# Mutating a minibinder against a bacterial DUF3301 protein

The target is a bacterial DUF3301 domain-containing protein: MWTEIFVIMLFTVLFLYWQSAQKVKEIALVATQRHCHNMDLQMLDGYVAHTGISLKKDMAGQWHIARVYNFEFSATGAERYNARIVMLGRRVESIQLEPHRF

The starting design is an 89-residue minibinder: SDEEDRRAYEELLAELAARLKELAMEVHRRKEEEGSSEEVKRELLERGEEKEREMEEMIDRSDLPEGYRRNLRLDLRFNMYVIRDRIED

Backbone model:
């Protein structure tokens, strides 16, 4: 009985963590699409890929889960740029371009 | 020379990232202390434009190949949109 309750609680916690991660991914996708649109850039493949997770303090000194997602875009349609969007909790912290090899 | 260029790129990128962080901290501090009135937002937007021009000039003055400079300009533009979003929020 107690073992079954513990297992259910563990899966519930894991599900809530997974659900939170999916929400952050959705926010990151919308943000990258909006920024690419505002910059007249074409976002490729229409998705972001989770590439990293850590803990980081915000500007108020509070700890948050920081999640890093990769996305690709093109300025002319003939090349690919790789970029990372860093999410701090549910907010966009920064966007970092990977060096383009020429 | 390619390794030297990459190292110079990483150094300039780190300097720009530090300046962007300082600007973001200034935006946060000003909104905490003075609120989010339309005048405060306008002043912060003007401050951001000034800082953006300074960073664009740093990129233009660099001896990096044009490909690296283009990458830095795009990185700057993305992060300035993030900062402007914070100002308007």
């Amino acid at each position: 009985m107690w073992t079954e309750i513990f297992v259910i609680m563990l899966f519930t916690v894991l599900f809530l963590y997974w659900q939170s991660a999916q929400k952050v991914k959705e926010i990151a996708l919308v943000a990258t699409q909006r920024h690419c649109h505002n910059m007249d850039l074409q976002m490729l493949d229409g998705y972001v890929a989770h590439t990293g997770i850590s803990l980081k303090k915000d500007m108020a000194g509070q700890w948050h889960i920081a999640r890093v997602y990769n996305f690709e875009f093109s300025a002319t349609g003939a090349e690919r740029y790789n970029a990372r969007i860093v999410m701090l909790g549910r907010r966009v912290e920064s966007i970092q371009l990977e060096p383009h090899r020429f | 020379s390619d390794e030297e260029d990459r190292r110079a790129y990483e150094e300039l990128l780190a300097e720009l990232a530090a300046r962007l962080k300082e600007l973001a901290m200034e935006v946060h501090r000003r909104k905490e202390e003075e609120g989010s009135s339309e005048e405060v937002k306008r002043e912060l937007l003007e401050r951001g434009e000034e800082k953006e021009r300074e960073m664009e000039e740093m990129i233009d003055r660099s001896d990096l190949p044009e490909g690296y400079r283009r990458n830095l300009r795009l990185d700057l533009r993305f992060n300035m949109y993030v900062i402007r979003d914070r100002i308007e929020d």

The site includes a target helix bearing Arg34, His35 and Met39, and strands bearing Phe71, Phe73, Tyr81 and the stretch from Val92 to Leu97. The binder lays helix 3 across this surface, with helix 1 at its edge. All structures and outcomes described here are computed predictions that no experiment has verified.

Every mutation is in the binder, and each design is compared with the working design, the best one so far.

## Helix 1 and the near end of helix 3

Is arginine in place of Ala17 tolerated without loss of predicted affinity?

Prediction: Yes, and modelled affinity even improves. Alanine at this helix 1 position makes no steady contact, whereas arginine rests against target Gln96. Its greater length probably lets it bridge the gap. Arg17 joins the working design.

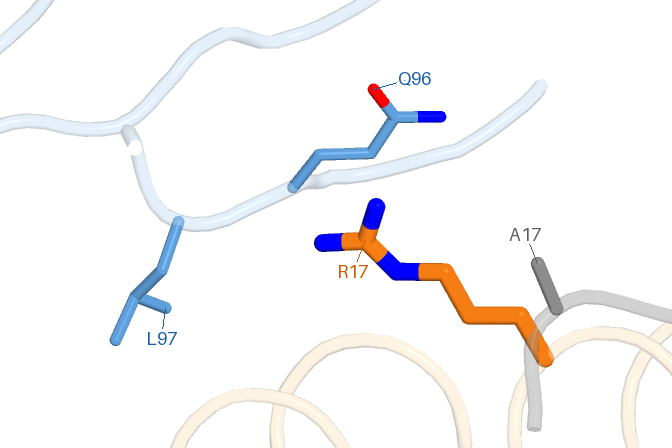
Arginine in place of Ala17 near target Gln96 and Leu97, with the old side chain gray, the new one orange and target residues blue. Throughout, dashed lines are the polar contacts of just the one model drawn; some don't hold up in repeat predictions, and the text doesn't count them.

How do valine in place of Arg70 and glutamine in place of Leu74 alter the interaction?

Prediction: The modelled interaction is greatly diminished. On helix 3, Arg70 hydrogen-bonds to target Tyr81, and Leu74 nestles among target Leu41, Phe73, Tyr81 and Leu97. The mutant cannot be placed reliably on the target. A polar amide plausibly suits that oily patch poorly, but either mutation could be responsible, and neither is kept.

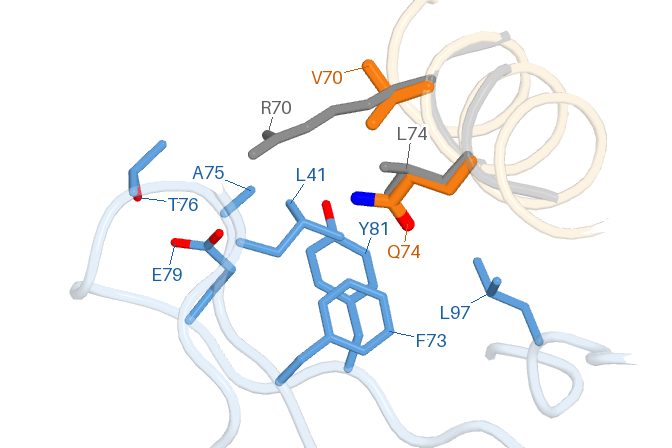
Valine in place of Arg70 and glutamine in place of Leu74, laid onto the earlier design's pose, near target Leu41, Phe73, Tyr81 and Leu97.

Is predicted binding preserved, improved or reduced with tyrosine in place of Asn71?

Prediction: Reduced. Asparagine touches target His100. Tyrosine spreads over target Tyr81, Leu97, Glu98, His100 and Phe102, and hydrogen-bonds to the target backbone at Leu97 and Glu98. These broader contacts do not explain the loss. Asn71 stays.

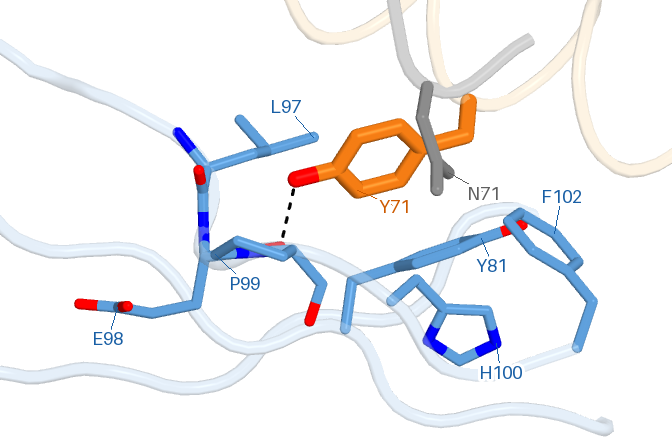
Tyrosine in place of Asn71 near target Tyr81, Leu97, Glu98, His100 and Phe102.

Are leucine in place of Ala24 and tryptophan in place of Arg70 tolerated?

Prediction: Yes, with computed affinity about unchanged. On helix 1, leucine leans on target Met59, which alanine only grazes. Tryptophan retains the hydrogen bond to target Tyr81 and adds packing against it. Elsewhere, binder Asn71 reaches target Phe102, while binder Arg86 loses a salt bridge to target Glu93. Gains and losses may cancel, and neither mutation is adopted.

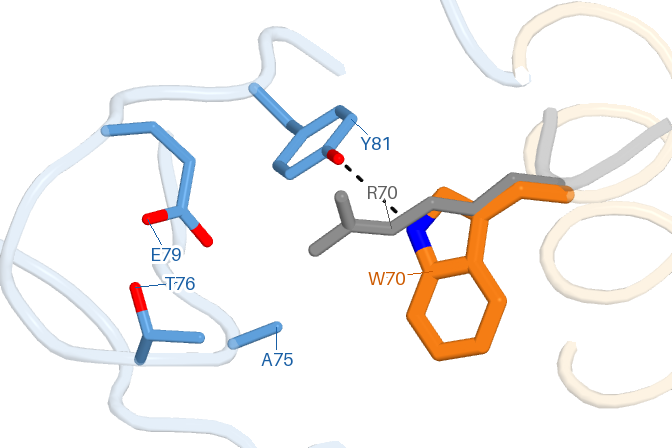
Tryptophan in place of Arg70 near target Ala75, Thr76, Glu79 and Tyr81.

## The middle of helix 3 and its neighbors

How does glutamate in place of Asp75 alter the interaction?

Prediction: The modelled interaction is greatly enhanced. Both acids hydrogen-bond to the backbone of target Leu97, but glutamate also lies against target Gln96. Since the charge is unchanged, the extra methylene group probably helps by adding packing or letting the hydrogen bond form with less strain. Glu75 is carried forward.

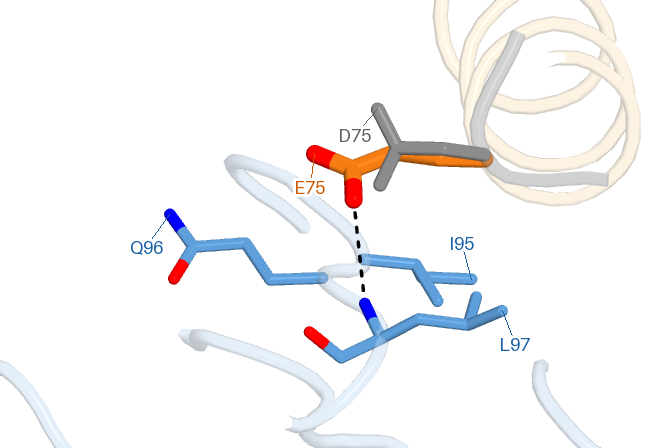
Glutamate in place of Asp75 near target Ile95, Gln96 and Leu97.

Is expected binding preserved, improved or reduced with histidine in place of Met80?

Prediction: Preserved. Neither side chain makes lasting contact with the target, which probably explains why a change in polarity matters so little. The working design retains Met80.

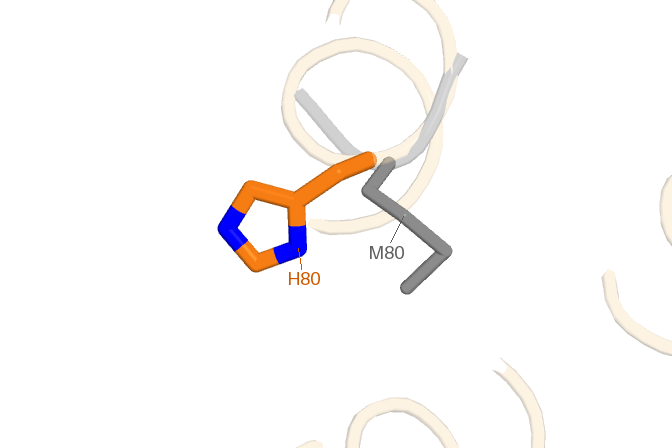
Histidine in place of Met80, with no target residue close enough to be drawn.

Are tyrosine in place of Asn71 and methionine in place of Arg77 tolerated together?

Prediction: Yes, with about the same expected affinity. Asn71 now touches target Phe102, and tyrosine extends this to target Tyr81, Leu97 and Pro99. Methionine stays against target Met39 but gives up arginine's hydrogen bond to that residue's backbone. Binder Tyr9 also meets target Pro99. The contacts leave unclear why tyrosine's earlier penalty is absent. Neither mutation is kept.

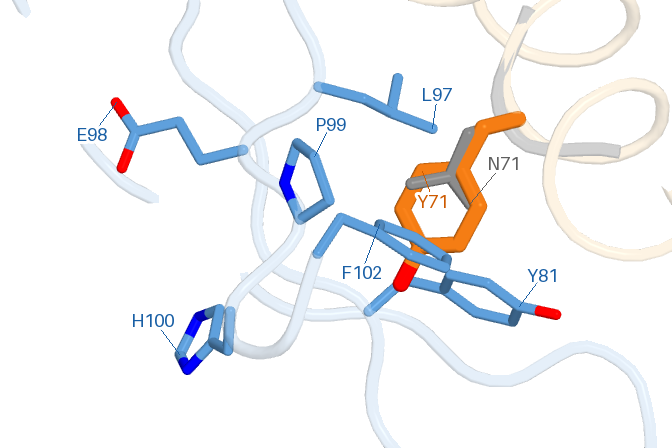
Tyrosine in place of Asn71 near target Tyr81, Leu97, Pro99 and Phe102.

How does methionine in place of Arg77 alter the interaction on its own?

Prediction: It leaves the modelled interaction essentially unaltered. Packing against target Met39 again survives while the backbone hydrogen bond goes, suggesting that this bond is dispensable. Binder Arg86 also ceases to sit near the like-charged target Arg91, which could offset a small loss. Arg77 remains.

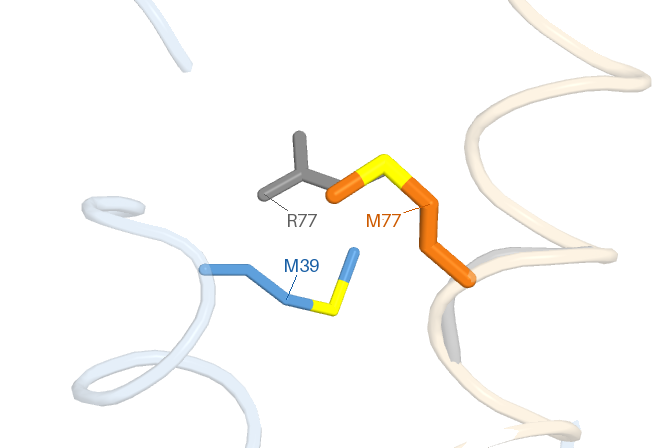
Methionine in place of Arg77 beside target Met39.

Is predicted binding preserved, improved or reduced with glutamine in place of Met25 and tyrosine in place of Asn71?

Prediction: Preserved. On helix 1, glutamine settles against target Met59, which methionine only brushes. Tyrosine trades asparagine's contact with target Phe102 for target Tyr81, Leu97 and Pro99. Added contact again brings no net benefit, and the working design is unchanged.

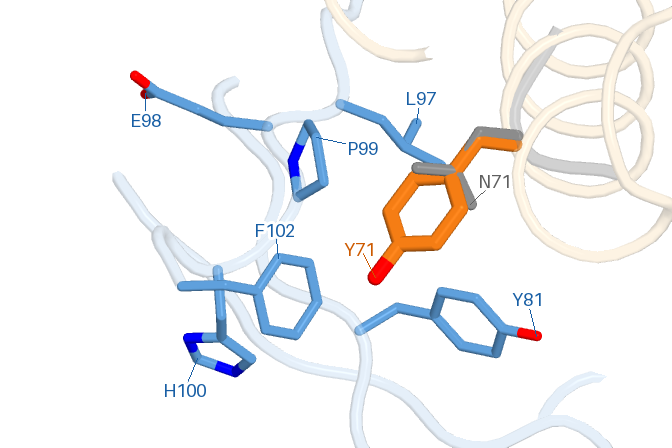
Tyrosine in place of Asn71 near target Tyr81, Leu97, Pro99 and Phe102.

## The hydrophobic patch and the far end of helix 3

Are isoleucine in place of Leu74 and isoleucine in place of Phe78 tolerated?

Prediction: No, computed affinity falls sharply. Phe78 spans target His35, Cys36, Met39, Leu41, Phe71, Phe73, Ile95 and Leu97. Of these, isoleucine reaches only His35, Met39 and Ile95, and binder position 74 also loses target Leu41. A new hydrogen bond from binder Arg17 to the target Leu97 backbone and contact between binder Val82 and target His35 do not compensate. Both replacements are hydrophobic, so size and shape seem to matter, though their separate effects are unknown. Both are discarded.

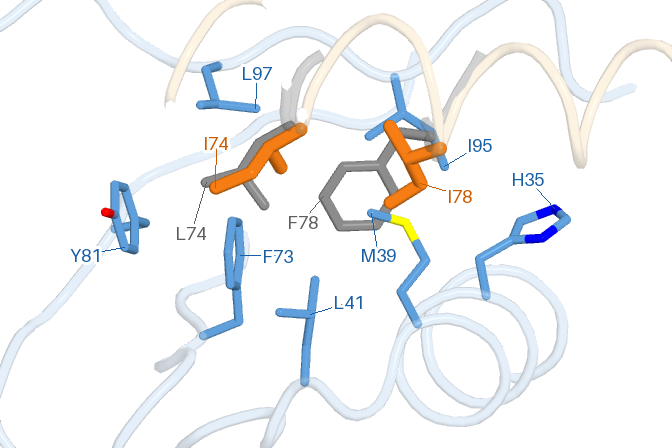
Isoleucine in place of both Leu74 and Phe78 near target His35, Met39, Leu41, Phe73, Ile95 and Leu97.

How do valine in place of Phe78 and isoleucine in place of Arg86 alter the interaction?

Prediction: The modelled interaction is severely diminished. In the working design, Phe78 covers the hydrophobic patch, while Arg86 touches target Met59, hydrogen-bonds to the target Val92 backbone and lies near target Arg91. No dependable bound arrangement emerges for the mutant. Valine is probably too small to replace the ring, although the other mutation may contribute. Neither is retained.

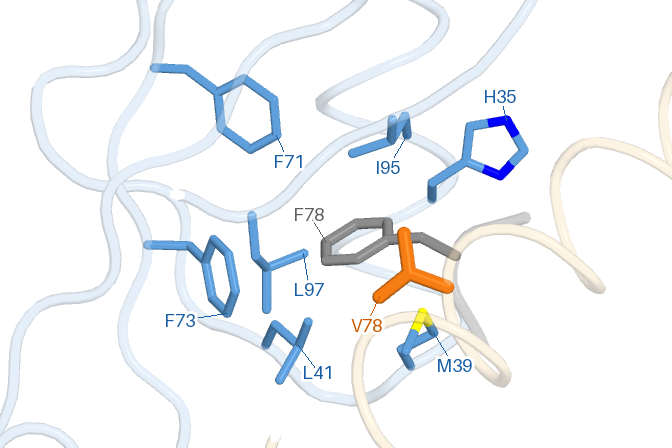
Valine in place of Phe78 near target Met39, Leu41, Phe71, Phe73, Ile95 and Leu97.

Is expected binding preserved, improved or reduced with glycine in place of the binder's Tyr81 and glutamine in place of Arg86?

Prediction: Improved. The tyrosine lies against target His35, Asn38 and Met39 and hydrogen-bonds to the backbone of target Asn38, whereas glycine only skims target His35. Glutamine lightly touches target Val92 and Glu93, giving up arginine's contacts but also removing a positive charge near target Arg91. Binder Val82 now packs against target His35, and binder Asp85 hydrogen-bonds to it. Less repulsion or a better seat on the target helix could explain the gain, but neither mutation can be credited alone. Both enter the working design.

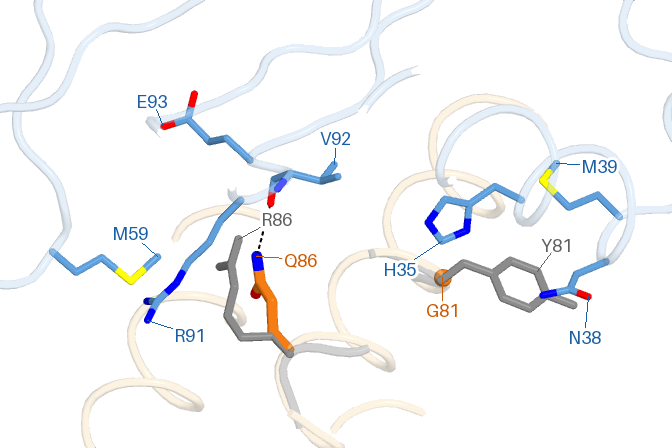
Glycine in place of binder Tyr81 and glutamine in place of Arg86 near target His35, Asn38, Met39, Arg91, Val92 and Glu93.

## Helix 3 along the target's strands and tail

Is arginine in place of Asn71 tolerated?

Prediction: Yes, with modelled affinity about unchanged. Arginine keeps asparagine's contacts with target Leu97 and His100 and adds a hydrogen bond to the target Glu98 backbone. Binder Tyr68 loses touch with target Phe102, perhaps offsetting that bond. Asn71 is retained.

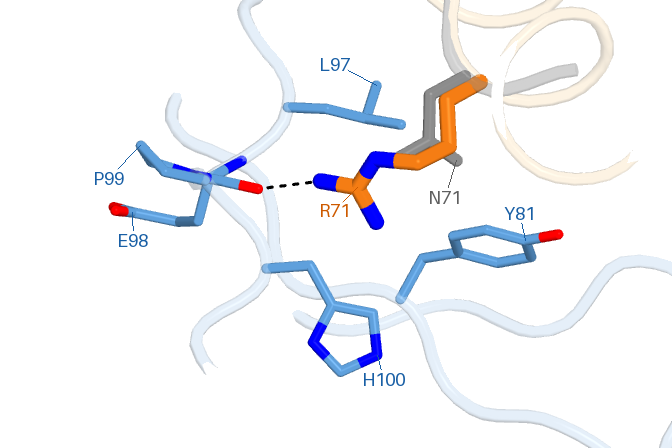
Arginine in place of Asn71 near target Leu97, Glu98 and His100.

How does methionine in place of Arg70 alter the interaction?

Prediction: The computed interaction stays much the same. Either side chain makes only glancing contact with target Tyr81, so the charge here probably contributes little. Binder Arg77 loses its hydrogen bond to the target Met39 backbone without evident cost. The mutation is not adopted.

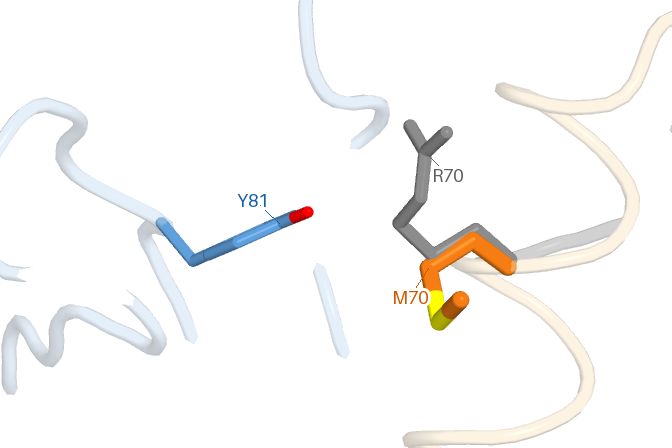
Methionine in place of Arg70 beside target Tyr81.

Is predicted binding preserved, improved or reduced with histidine in place of Glu75 and tyrosine in place of Phe78?

Prediction: Greatly reduced. The mutant has no trustworthy placement, so its contacts are unknown. Histidine may fail to reproduce glutamate's fit against target Gln96 and the Leu97 backbone, and tyrosine may push a polar hydroxyl into the largely nonpolar surroundings of Phe78. The two effects cannot be separated, and both mutations are dropped.

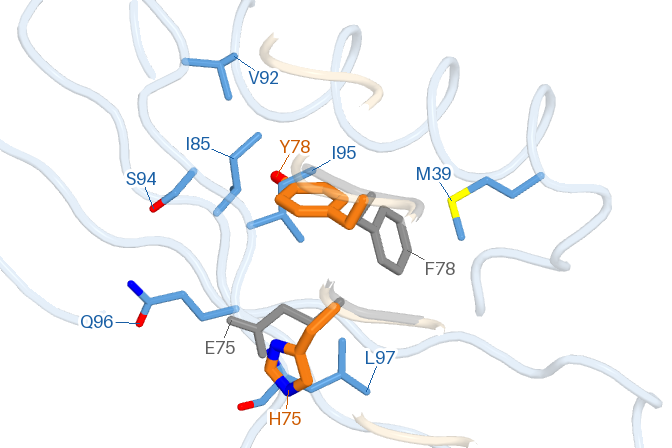
Histidine in place of Glu75 and tyrosine in place of Phe78 near target Met39, Ile95, Gln96 and Leu97.

Are arginine in place of Tyr68 and isoleucine in place of Glu75 tolerated?

Prediction: No, expected affinity drops steeply. Arginine loses tyrosine's contact with target Phe102. Isoleucine touches target Leu97, but its side chain cannot hydrogen-bond to the backbone, and both it and binder Arg17 lack the earlier contact with target Gln96. Binder Arg77 loses its hydrogen bond to target Met39, while binder Arg70 gains one to target Tyr81. A disrupted fit along the strand is a plausible cause, though position 68 may share the blame. Neither mutation is kept.

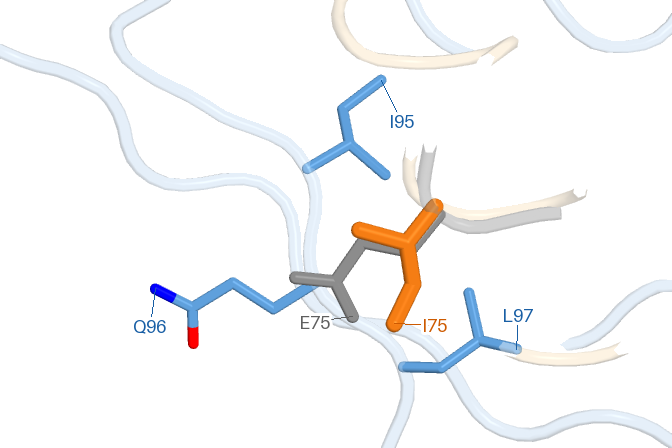
Isoleucine in place of Glu75 near target Ile95, Gln96 and Leu97.

How does lysine in place of Glu75 alter the interaction?

Prediction: The modelled interaction is greatly diminished. Glutamate rests on target Gln96 and bonds to the target Leu97 backbone, whereas the lysine design finds no convincing bound position. Lysine reverses the charge and cannot accept a hydrogen bond from a backbone NH, which suggests that this position needs a well-placed acceptor. Glu75 stays.

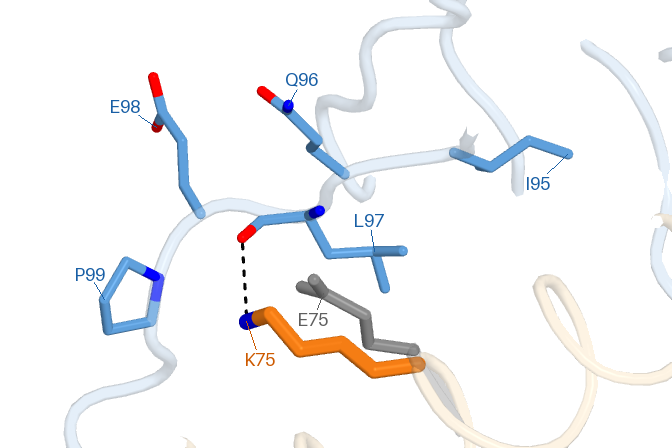
Lysine in place of Glu75 near target Ile95 through Pro99.

## The whole interface

The best design carries Arg17, Glu75, Gly81 and Gln86, and is predicted to bind far better than the starting design: SDEEDRRAYEELLAELRARLKELAMEVHRRKEEEGSSEEVKRELLERGEEKEREMEEMIDRSDLPEGYRRNLRLELRFNMGVIRDQIED

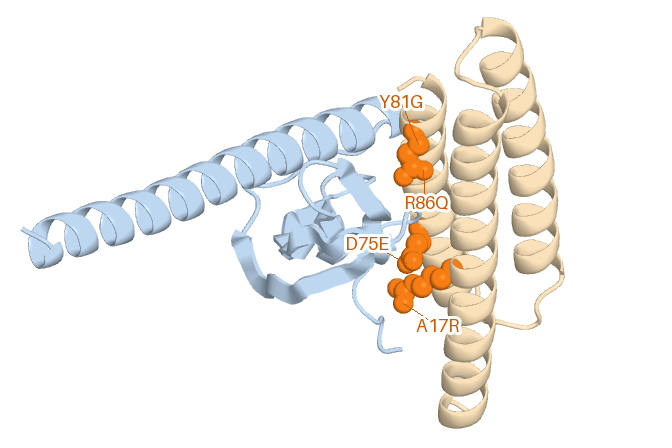
The final complex, with the target pale blue, the binder pale orange and side chains that differ from the start as orange spheres.

The predictions favor a helix that presents Leu74 and the large nonpolar ring of Phe78 to the patch around target Leu41, Phe73 and Leu97. Beside them, position 75 does best as glutamate, which reaches both target Gln96 and the Leu97 backbone. A long side chain, arginine, at position 17 adds contact with target Gln96.

Further along the binder, Asn79 hydrogen-bonds to the target Ile95 backbone, Val82 supplies nonpolar packing, and Asp85 pairs with target Arg34 and His35, although none of these is varied. Small Gly81 and neutral Gln86 are favored as a pair.

The predictions argue against lysine at position 75 and, on evidence from paired mutations only, against histidine or isoleucine there, glutamine or isoleucine at 74, and smaller or more polar residues at 78. Extra contacts at binder positions 24, 25, 70 and 71 bring no predicted gain in the designs tried.